# Side-chain changes in a minibinder against a Dictyobacter UspA domain-containing protein

The binder covers one edge of a β-sheet in the target, a UspA domain-containing protein from Dictyobacter, along with the helix and loop surface beside it. In the starting design, the third strand of this 73-residue minibinder pairs with the sheet edge through backbone hydrogen bonds, and its second helix lies across a largely hydrophobic patch. All structures and outcomes here are model predictions, untested by experiment.

Target sequence: MRRLLLPFTHGIDGTAIEYALIFARQTQSTLVVGSWLAHPTLGKPGRPLLGHIEQSKDFLALTGYKAKRFHVPVEPVELYSVDSAKSMQVLAREMDCDAILLFMRKDKVLLISKEEMQQLLRNSHTPLLIVRLPGRYPAWQKFKAWSIAWLQRMHRSTRERPVLMPHSY

Starting binder sequence: RTRVRIRILPPDDGSSPPPHSIFRDDDDGRPVYRVELDDGDPDFFVFIIPRPDSELDPTLEAFARAILAALAR

Modelled complex:
Amino acid sequence: MRRLLLPFTHGIDGTAIEYALIFARQTQSTLVVGSWLAHPTLGKPGRPLLGHIEQSKDFLALTGYKAKRFHVPVEPVELYSVDSAKSMQVLAREMDCDAILLFMRKDKVLLISKEEMQQLLRNSHTPLLIVRLPGRYPAWQKFKAWSIAWLQRMHRSTRERPVLMPHSY
Amino acid sequence: RTRVRIRILPPDDGSSPPPHSIFRDDDDGRPVYRVELDDGDPDFFVFIIPRPDSELDPTLEAFARAILAALAR
Repeated sequence: MRRLLLPFTHGIDGTAIEYALIFARQTQSTLVVGSWLAHPTLGKPGRPLLGHIEQSKDFLALTGYKAKRFHVPVEPVELYSVDSAKSMQVLAREMDCDAILLFMRKDKVLLISKEEMQQLLRNSHTPLLIVRLPGRYPAWQKFKAWSIAWLQRMHRSTRERPVLMPHSY
Repeated sequence: RTRVRIRILPPDDGSSPPPHSIFRDDDDGRPVYRVELDDGDPDFFVFIIPRPDSELDPTLEAFARAILAALAR
């Protein structure tokens, strides 16, 4: 069974989460979803810790909700760490992940910081899969149009669970 | 026919870094694989960085192809 690590430290991005779930579904992989909280050490104010807890809960909840719709097994993990990039490598090794799944647009890294990605690039012993998403919104406009057509097909608003795309291999 | 193409970035030259500053000049001989769609958006691709002592695993190649196929829509 294959396992992929999806790391998160900040900045919820629903598109990246959905692509990670599609990847896991297509490869019949379990998605290990790691959320790292800022360490409260070194005299930092308590406010960043509270906001980080809320964002972590929102990320894990959103990912878990979408994972059920995609029928992707998810193993959620919430961690405190002084060095998040090192902790990501340790978690990937301990959970026997085949790769760490990372996302970016143009010059913007998604879900984690640019510094964390650079550290992984220099020091990761787990394979990295870095997905560059298109930065131009023609794809978003097409996605928006597709969403509108989808809503029109569901005129009655009688929503069961979302339609799962059957994927065989 | 094949909508996915794999390039191997030259390890000894490092002269063609990606448009993003996240790539290091890697002179330790480890190849970096770029997987992209032949007829797709040139800004849409996957980099594969294998384990330091490993070549491209067929499993990682299959992941990259599946990723791009899923994202091409």

Each variant is built from, and compared with, the best design so far, called the parent. Changes always refer to binder residues.

## R30->G

Binder R30 lies in a loop and only grazes target L121 and S124. The R30->G variant shows a loss in predicted affinity and has no reliable placement on the target. Glycine removes the side chain and loosens the backbone, so even this light contact, or the shape of the loop, may matter.

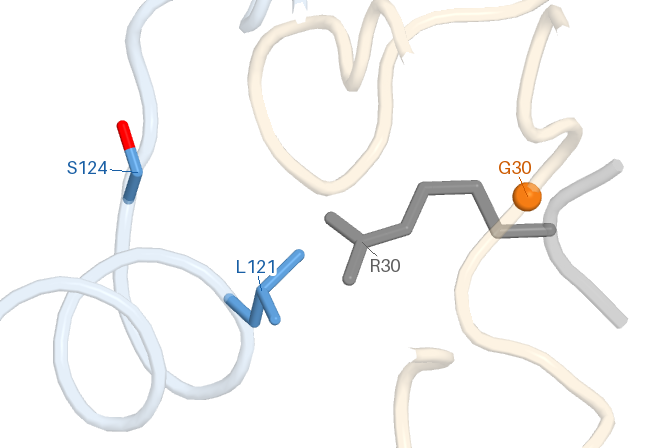
R30->G near target L121 and S124, with the old side chain in gray, the new one in orange and target residues in blue. Here and below, any dashes link polar atoms that lie close in one sampled model; the discussion ignores those that don't recur across predictions.

## P50->A

Binder P50 follows the pairing strand and makes marginal contact with target P127. With P50->A, predicted target engagement is reduced, and the binding mode becomes uncertain. Proline probably contributes more by stiffening the exit from the strand than by touching the target.

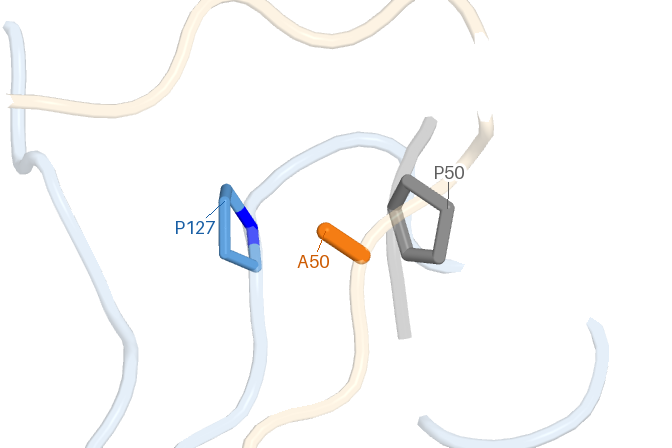
P50->A beside target P127.

## L71->I

Binder L71, near the end of the second helix, rests against target Y19. The computed verdict on L71->I is essentially unchanged binding. The binder shifts, but isoleucine still meets target Y19, suggesting that either aliphatic shape serves here. The parent keeps leucine.

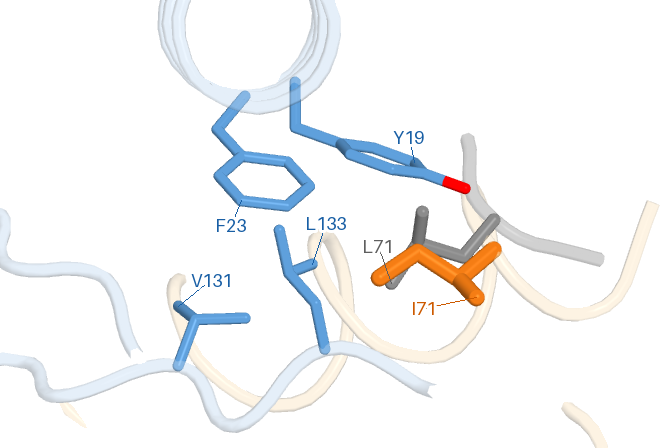
L71->I with target Y19, F23, V131 and L133.

## S21->W/R51->W

Binder S21, in the first helix, has no persistent target contact, while loop residue R51 lies against target P127. Predicted binding strength for S21->W/R51->W is lower than for the parent, and no dependable complex emerges. Either bulky ring could be hard to accommodate, and their effects cannot be separated.

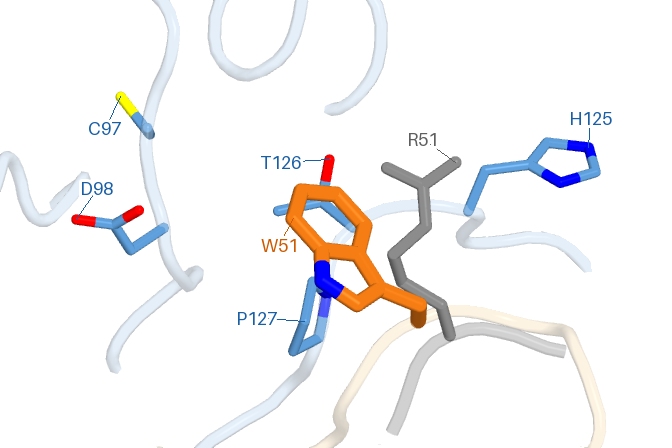
The R51->W change with target D98, H125, T126 and P127.

## L60->Y

Binder L60, in the second helix, also contacts target P127. Relative to the parent, L60->Y lowers the expected affinity and leaves the binder's position unresolved. The larger, more polar tyrosine may fit poorly where leucine seats the helix against the proline ring.

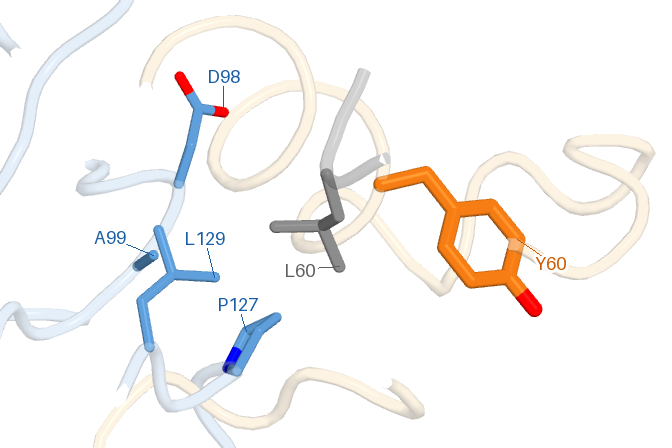
L60->Y with target D98, A99, P127 and L129.

## S21->L

Here binder S21, which has no lasting contact with the target, is changed alone. The S21->L change is predicted to hurt binding, and the complex is poorly defined. Contacts do not explain this, although a small polar residue may suit the first helix. The result also cautions against blaming the earlier double variant on position 51.

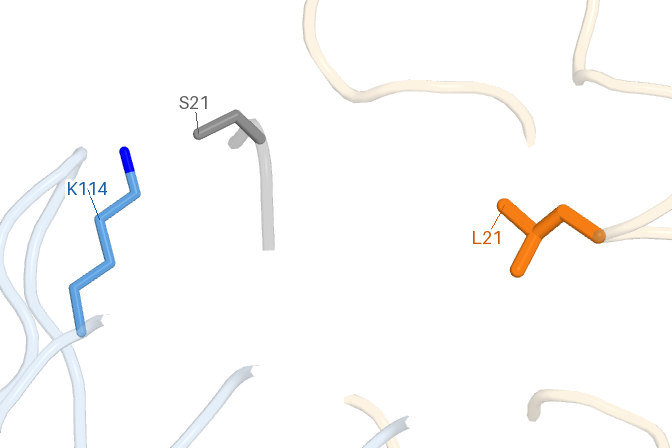
S21->L near target K114.

## F23->L/I49->V

Binder F23, in the first helix, makes no steady contact with the target. Binder I49, in the pairing strand, touches target L128 and shares a backbone hydrogen bond with it. F23->L/I49->V gives a gain in predicted affinity and becomes the parent.

The binder repositions, with V49 keeping both interactions and L23 still lacking a stable contact. Smaller hydrophobic side chains may let the binder settle better, but neither change can be credited alone.

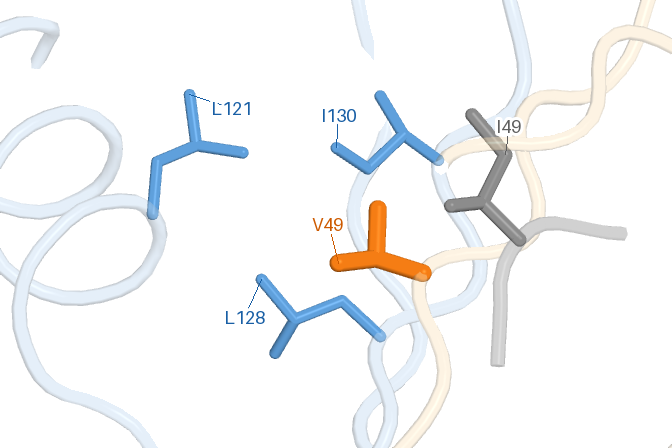
The I49->V change with target L121, L128 and I130.

## P19->E

Binder P19 sits early in the first helix without a consistent target contact. Modelled target engagement improves with P19->E, and the change is carried forward.

E19 lies against target M104 as the binder shifts. Binder P18 now reaches target D107, and binder I22 reaches target D107 and K114. Glutamate plausibly offers both length and a charge suited to nearby target K106 and R132, helping to draw the first helix into the interface.

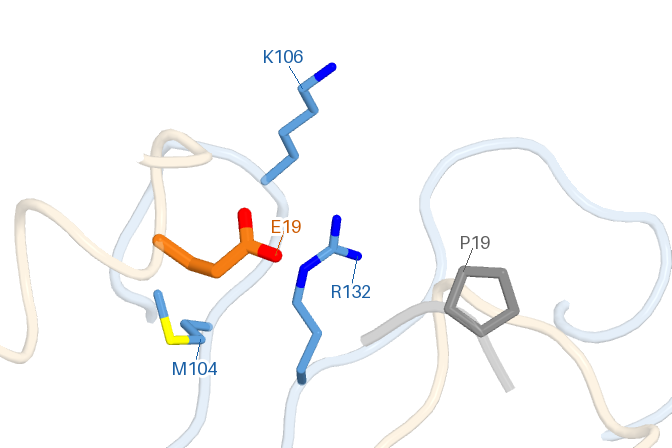
P19->E with target M104, K106 and R132.

## E19->A

Binder E19 now contacts target M104. The verdict on E19->A is reduced predicted binding. Alanine holds no target contact, the binder moves again, and the contacts just gained by binder P18 and I22 disappear. This suggests that the benefit comes from the glutamate side chain and not merely from removing proline. The parent keeps E19.

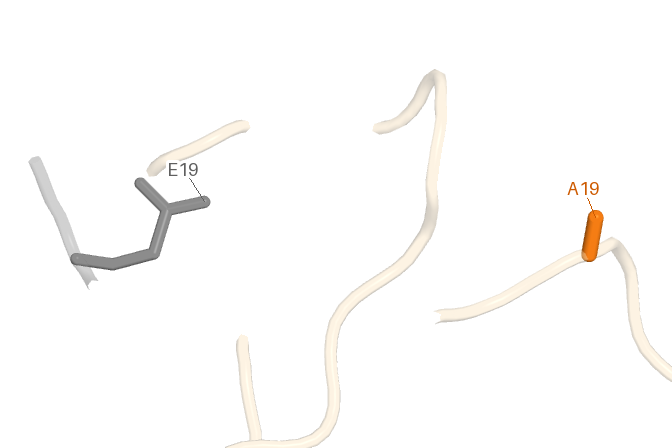
E19->A, with no target residue close enough to be drawn.

## D25->T/I48->V

Binder D25, in a loop, forms a salt bridge with target R122, and strand residue I48 contacts target L129. Computed binding strength for D25->T/I48->V is far lower than for the parent, with no trustworthy arrangement of the two chains. Threonine lacks the charge for the salt bridge, and valine offers less hydrophobic surface. Either or both could be responsible.

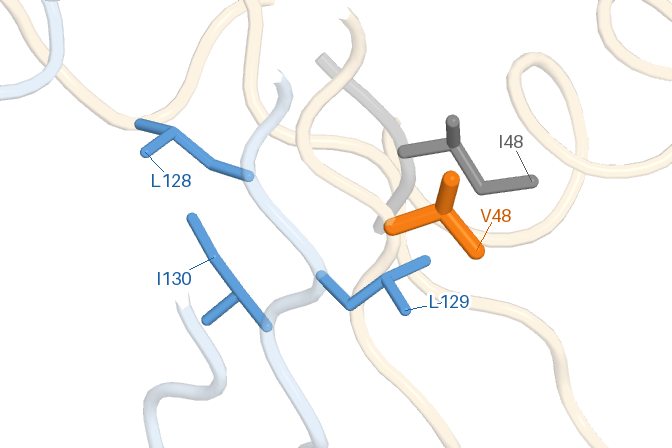
The I48->V change with target L128, L129 and I130.

## V49->F/R51->V

Binder V49 pairs with and rests against target L128, while binder R51 contacts target P127. With V49->F/R51->V, expected affinity falls sharply, and the binder has no well-supported placement. Phenylalanine may crowd the strand pairing, and valine may be too short to replace arginine against the proline. Neither explanation is tested separately.

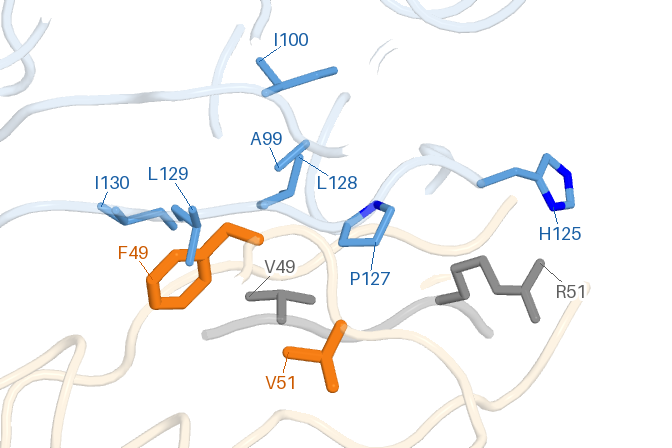
V49->F/R51->V with target H125, P127, L128, L129 and I130.

## F44->Y/V46->F

Binder F44, just before the pairing strand, contacts target L133 and P134, and binder V46, within it, contacts target V131. The F44->Y/V46->F change is predicted to hurt binding severely, leaving the docking uncertain. Adding a hydroxyl and a large ring may overfill this hydrophobic stretch, though the share of each is unknown.

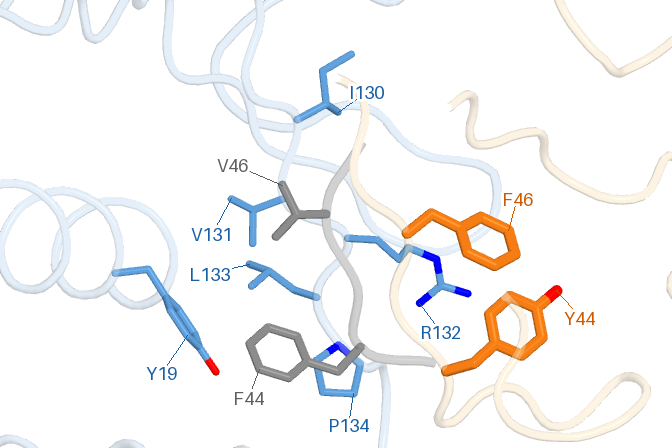
F44->Y/V46->F with target Y19, V131, R132, L133 and P134.

## I22->Y

Binder I22, in the first helix, touches target D107 and K114. The I22->Y variant shows a loss in predicted affinity.

Tyrosine spreads across target M104, V109, K114, M117 and Q118, but a salt bridge between binder D43 and target R132 is lost. The ring may gain local contact at the expense of fit elsewhere, so a broader footprint need not make a better design.

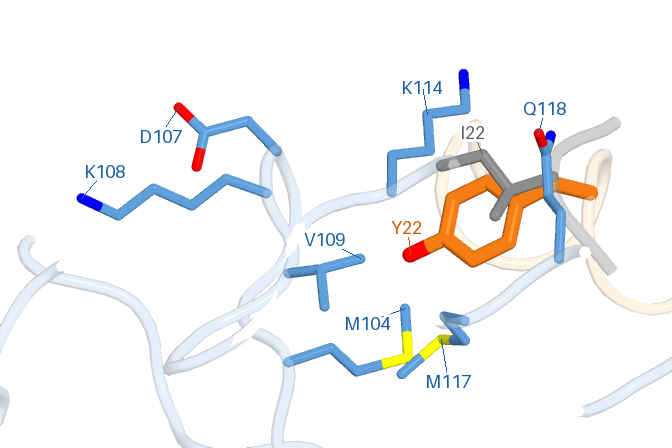
I22->Y with target M104, D107, V109, K114, M117 and Q118.

## F45->E

Binder F45, in the pairing strand, shares a backbone hydrogen bond with target R132 and also lies against that residue. Predicted target engagement is greatly reduced by F45->E, and no credible binding mode remains. Although glutamate complements arginine in charge, it lacks the flat nonpolar face of phenylalanine and favors strands less. Either property may outweigh a possible ion pair.

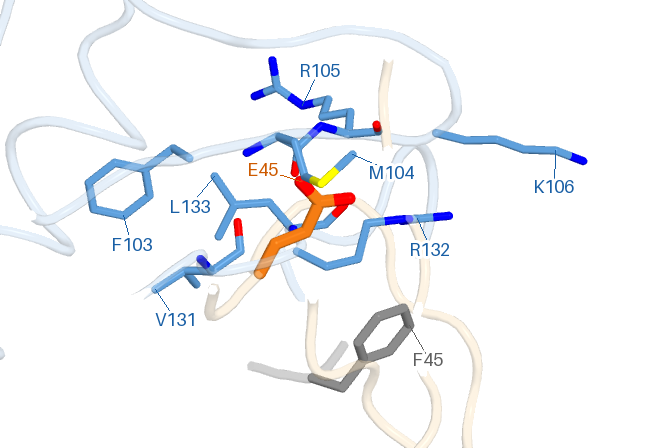
F45->E with target M104, K106, V131 and R132.

## F63->Y

Binder F63, in the second helix, sits against target L4, F23, T27 and L129. The computed verdict on F63->Y is greatly improved binding, and this variant becomes the parent.

Tyrosine retains target L4, T27 and L129, gives up target F23, and adds contact and a hydrogen bond with target D98. Binder F44 gains target F23 and V131, and binder A70 gains target F23. Binder I22 loses target D107, and binder I48 loses target L129. The likely advantage is that the ring preserves hydrophobic contact while its hydroxyl finds an acidic partner at the rim of the patch.

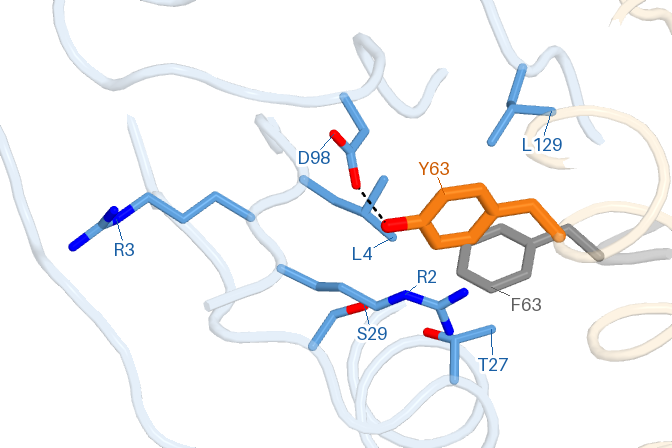
F63->Y with target L4, T27, D98 and L129.

## P11->R/A69->E

Neither binder P11, in a loop, nor binder A69, in the second helix, maintains contact with the target. Modelled binding strength for P11->R/A69->E is lower than for the parent. Both new residues also stay clear of the target, so contacts offer no explanation. An effect on the binder's own fold is possible.

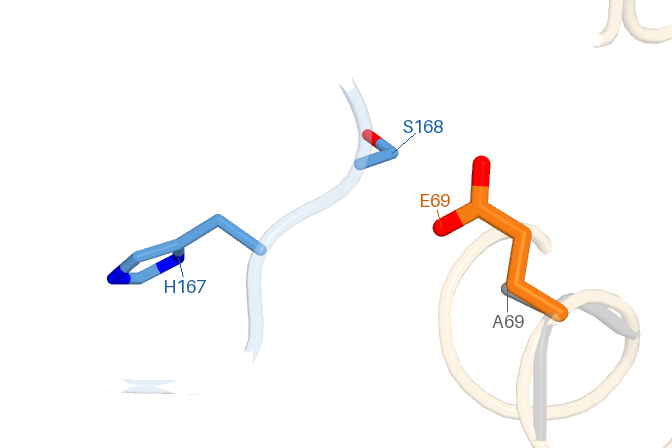
The A69->E change near target H167 and S168.

## R24->N

Binder R24, in the loop after the first helix, has no stable target contact. R24->N lowers the expected affinity by a large margin.

Asparagine makes no steady contact either, yet the interface rearranges. Binder F44 loses target F23 and V131, binder Y63 trades target L4 for F23, and binder I48 regains target L129. This partly reverses the pattern that came with Y63. Arginine may support that arrangement indirectly, but the contacts do not show how.

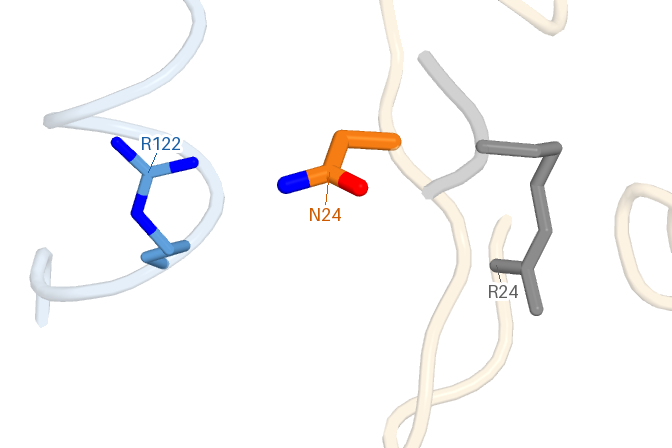
R24->N near target R122.

## The best design

The best design carries P19->E/F23->L/I49->V/F63->Y. Its predicted binding is far better than that of the starting design, and its interface is modelled with confidence.

Final binder sequence: RTRVRIRILPPDDGSSPPEHSILRDDDDGRPVYRVELDDGDPDFFVFIVPRPDSELDPTLEAYARAILAALAR

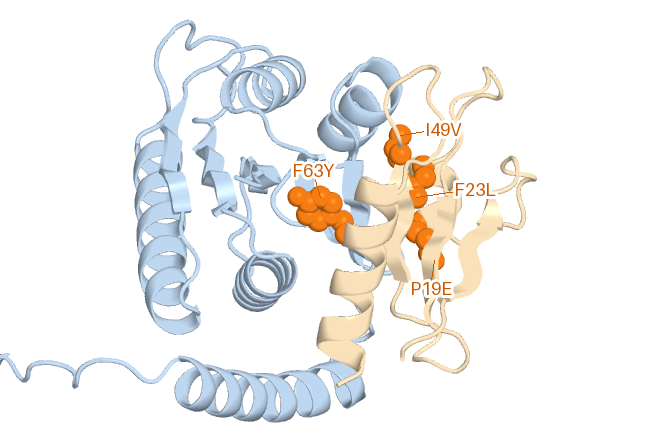
The whole final complex, with the target in pale blue, the binder in pale orange and the side chains that differ from the start as orange spheres.

## What the predictions favor against this target

The predictions favor a binder strand whose residues 45, 47 and 49 pair with the backbone of target R132, I130 and L128. Its side chains are hydrophobic, with phenylalanine at 45 and 47 and compact valine at 49. Glutamate at 45 is strongly disfavored, as are the double changes that put phenylalanine at 46 or 49.

In the second helix, the clearest preference is tyrosine at 63, which combines nonpolar contact with a hydrogen bond to target D98. Leucine is preferred to tyrosine at 60, and leucine or isoleucine serves at 71. Binder F44, I67, A70 and L71 together cover target F23.

In the first helix, glutamate is favored at 19, where in the final model it touches target M104 and forms a salt bridge with target R132. Isoleucine is preferred to tyrosine at 22, and binder L23 meets target L121. Just beyond, acidic binder D25 pairs with target R122.

Finally, the predictions argue against treating residues with little contact as free to change. Binder S21, R24, R30 and P50 each outperform the single replacement tried alone, and R30 hydrogen-bonds to the backbone of target L121 and S124 in the final model. Extra bulk is best avoided unless, like the hydroxyl of binder Y63, it has a specific partner on the target.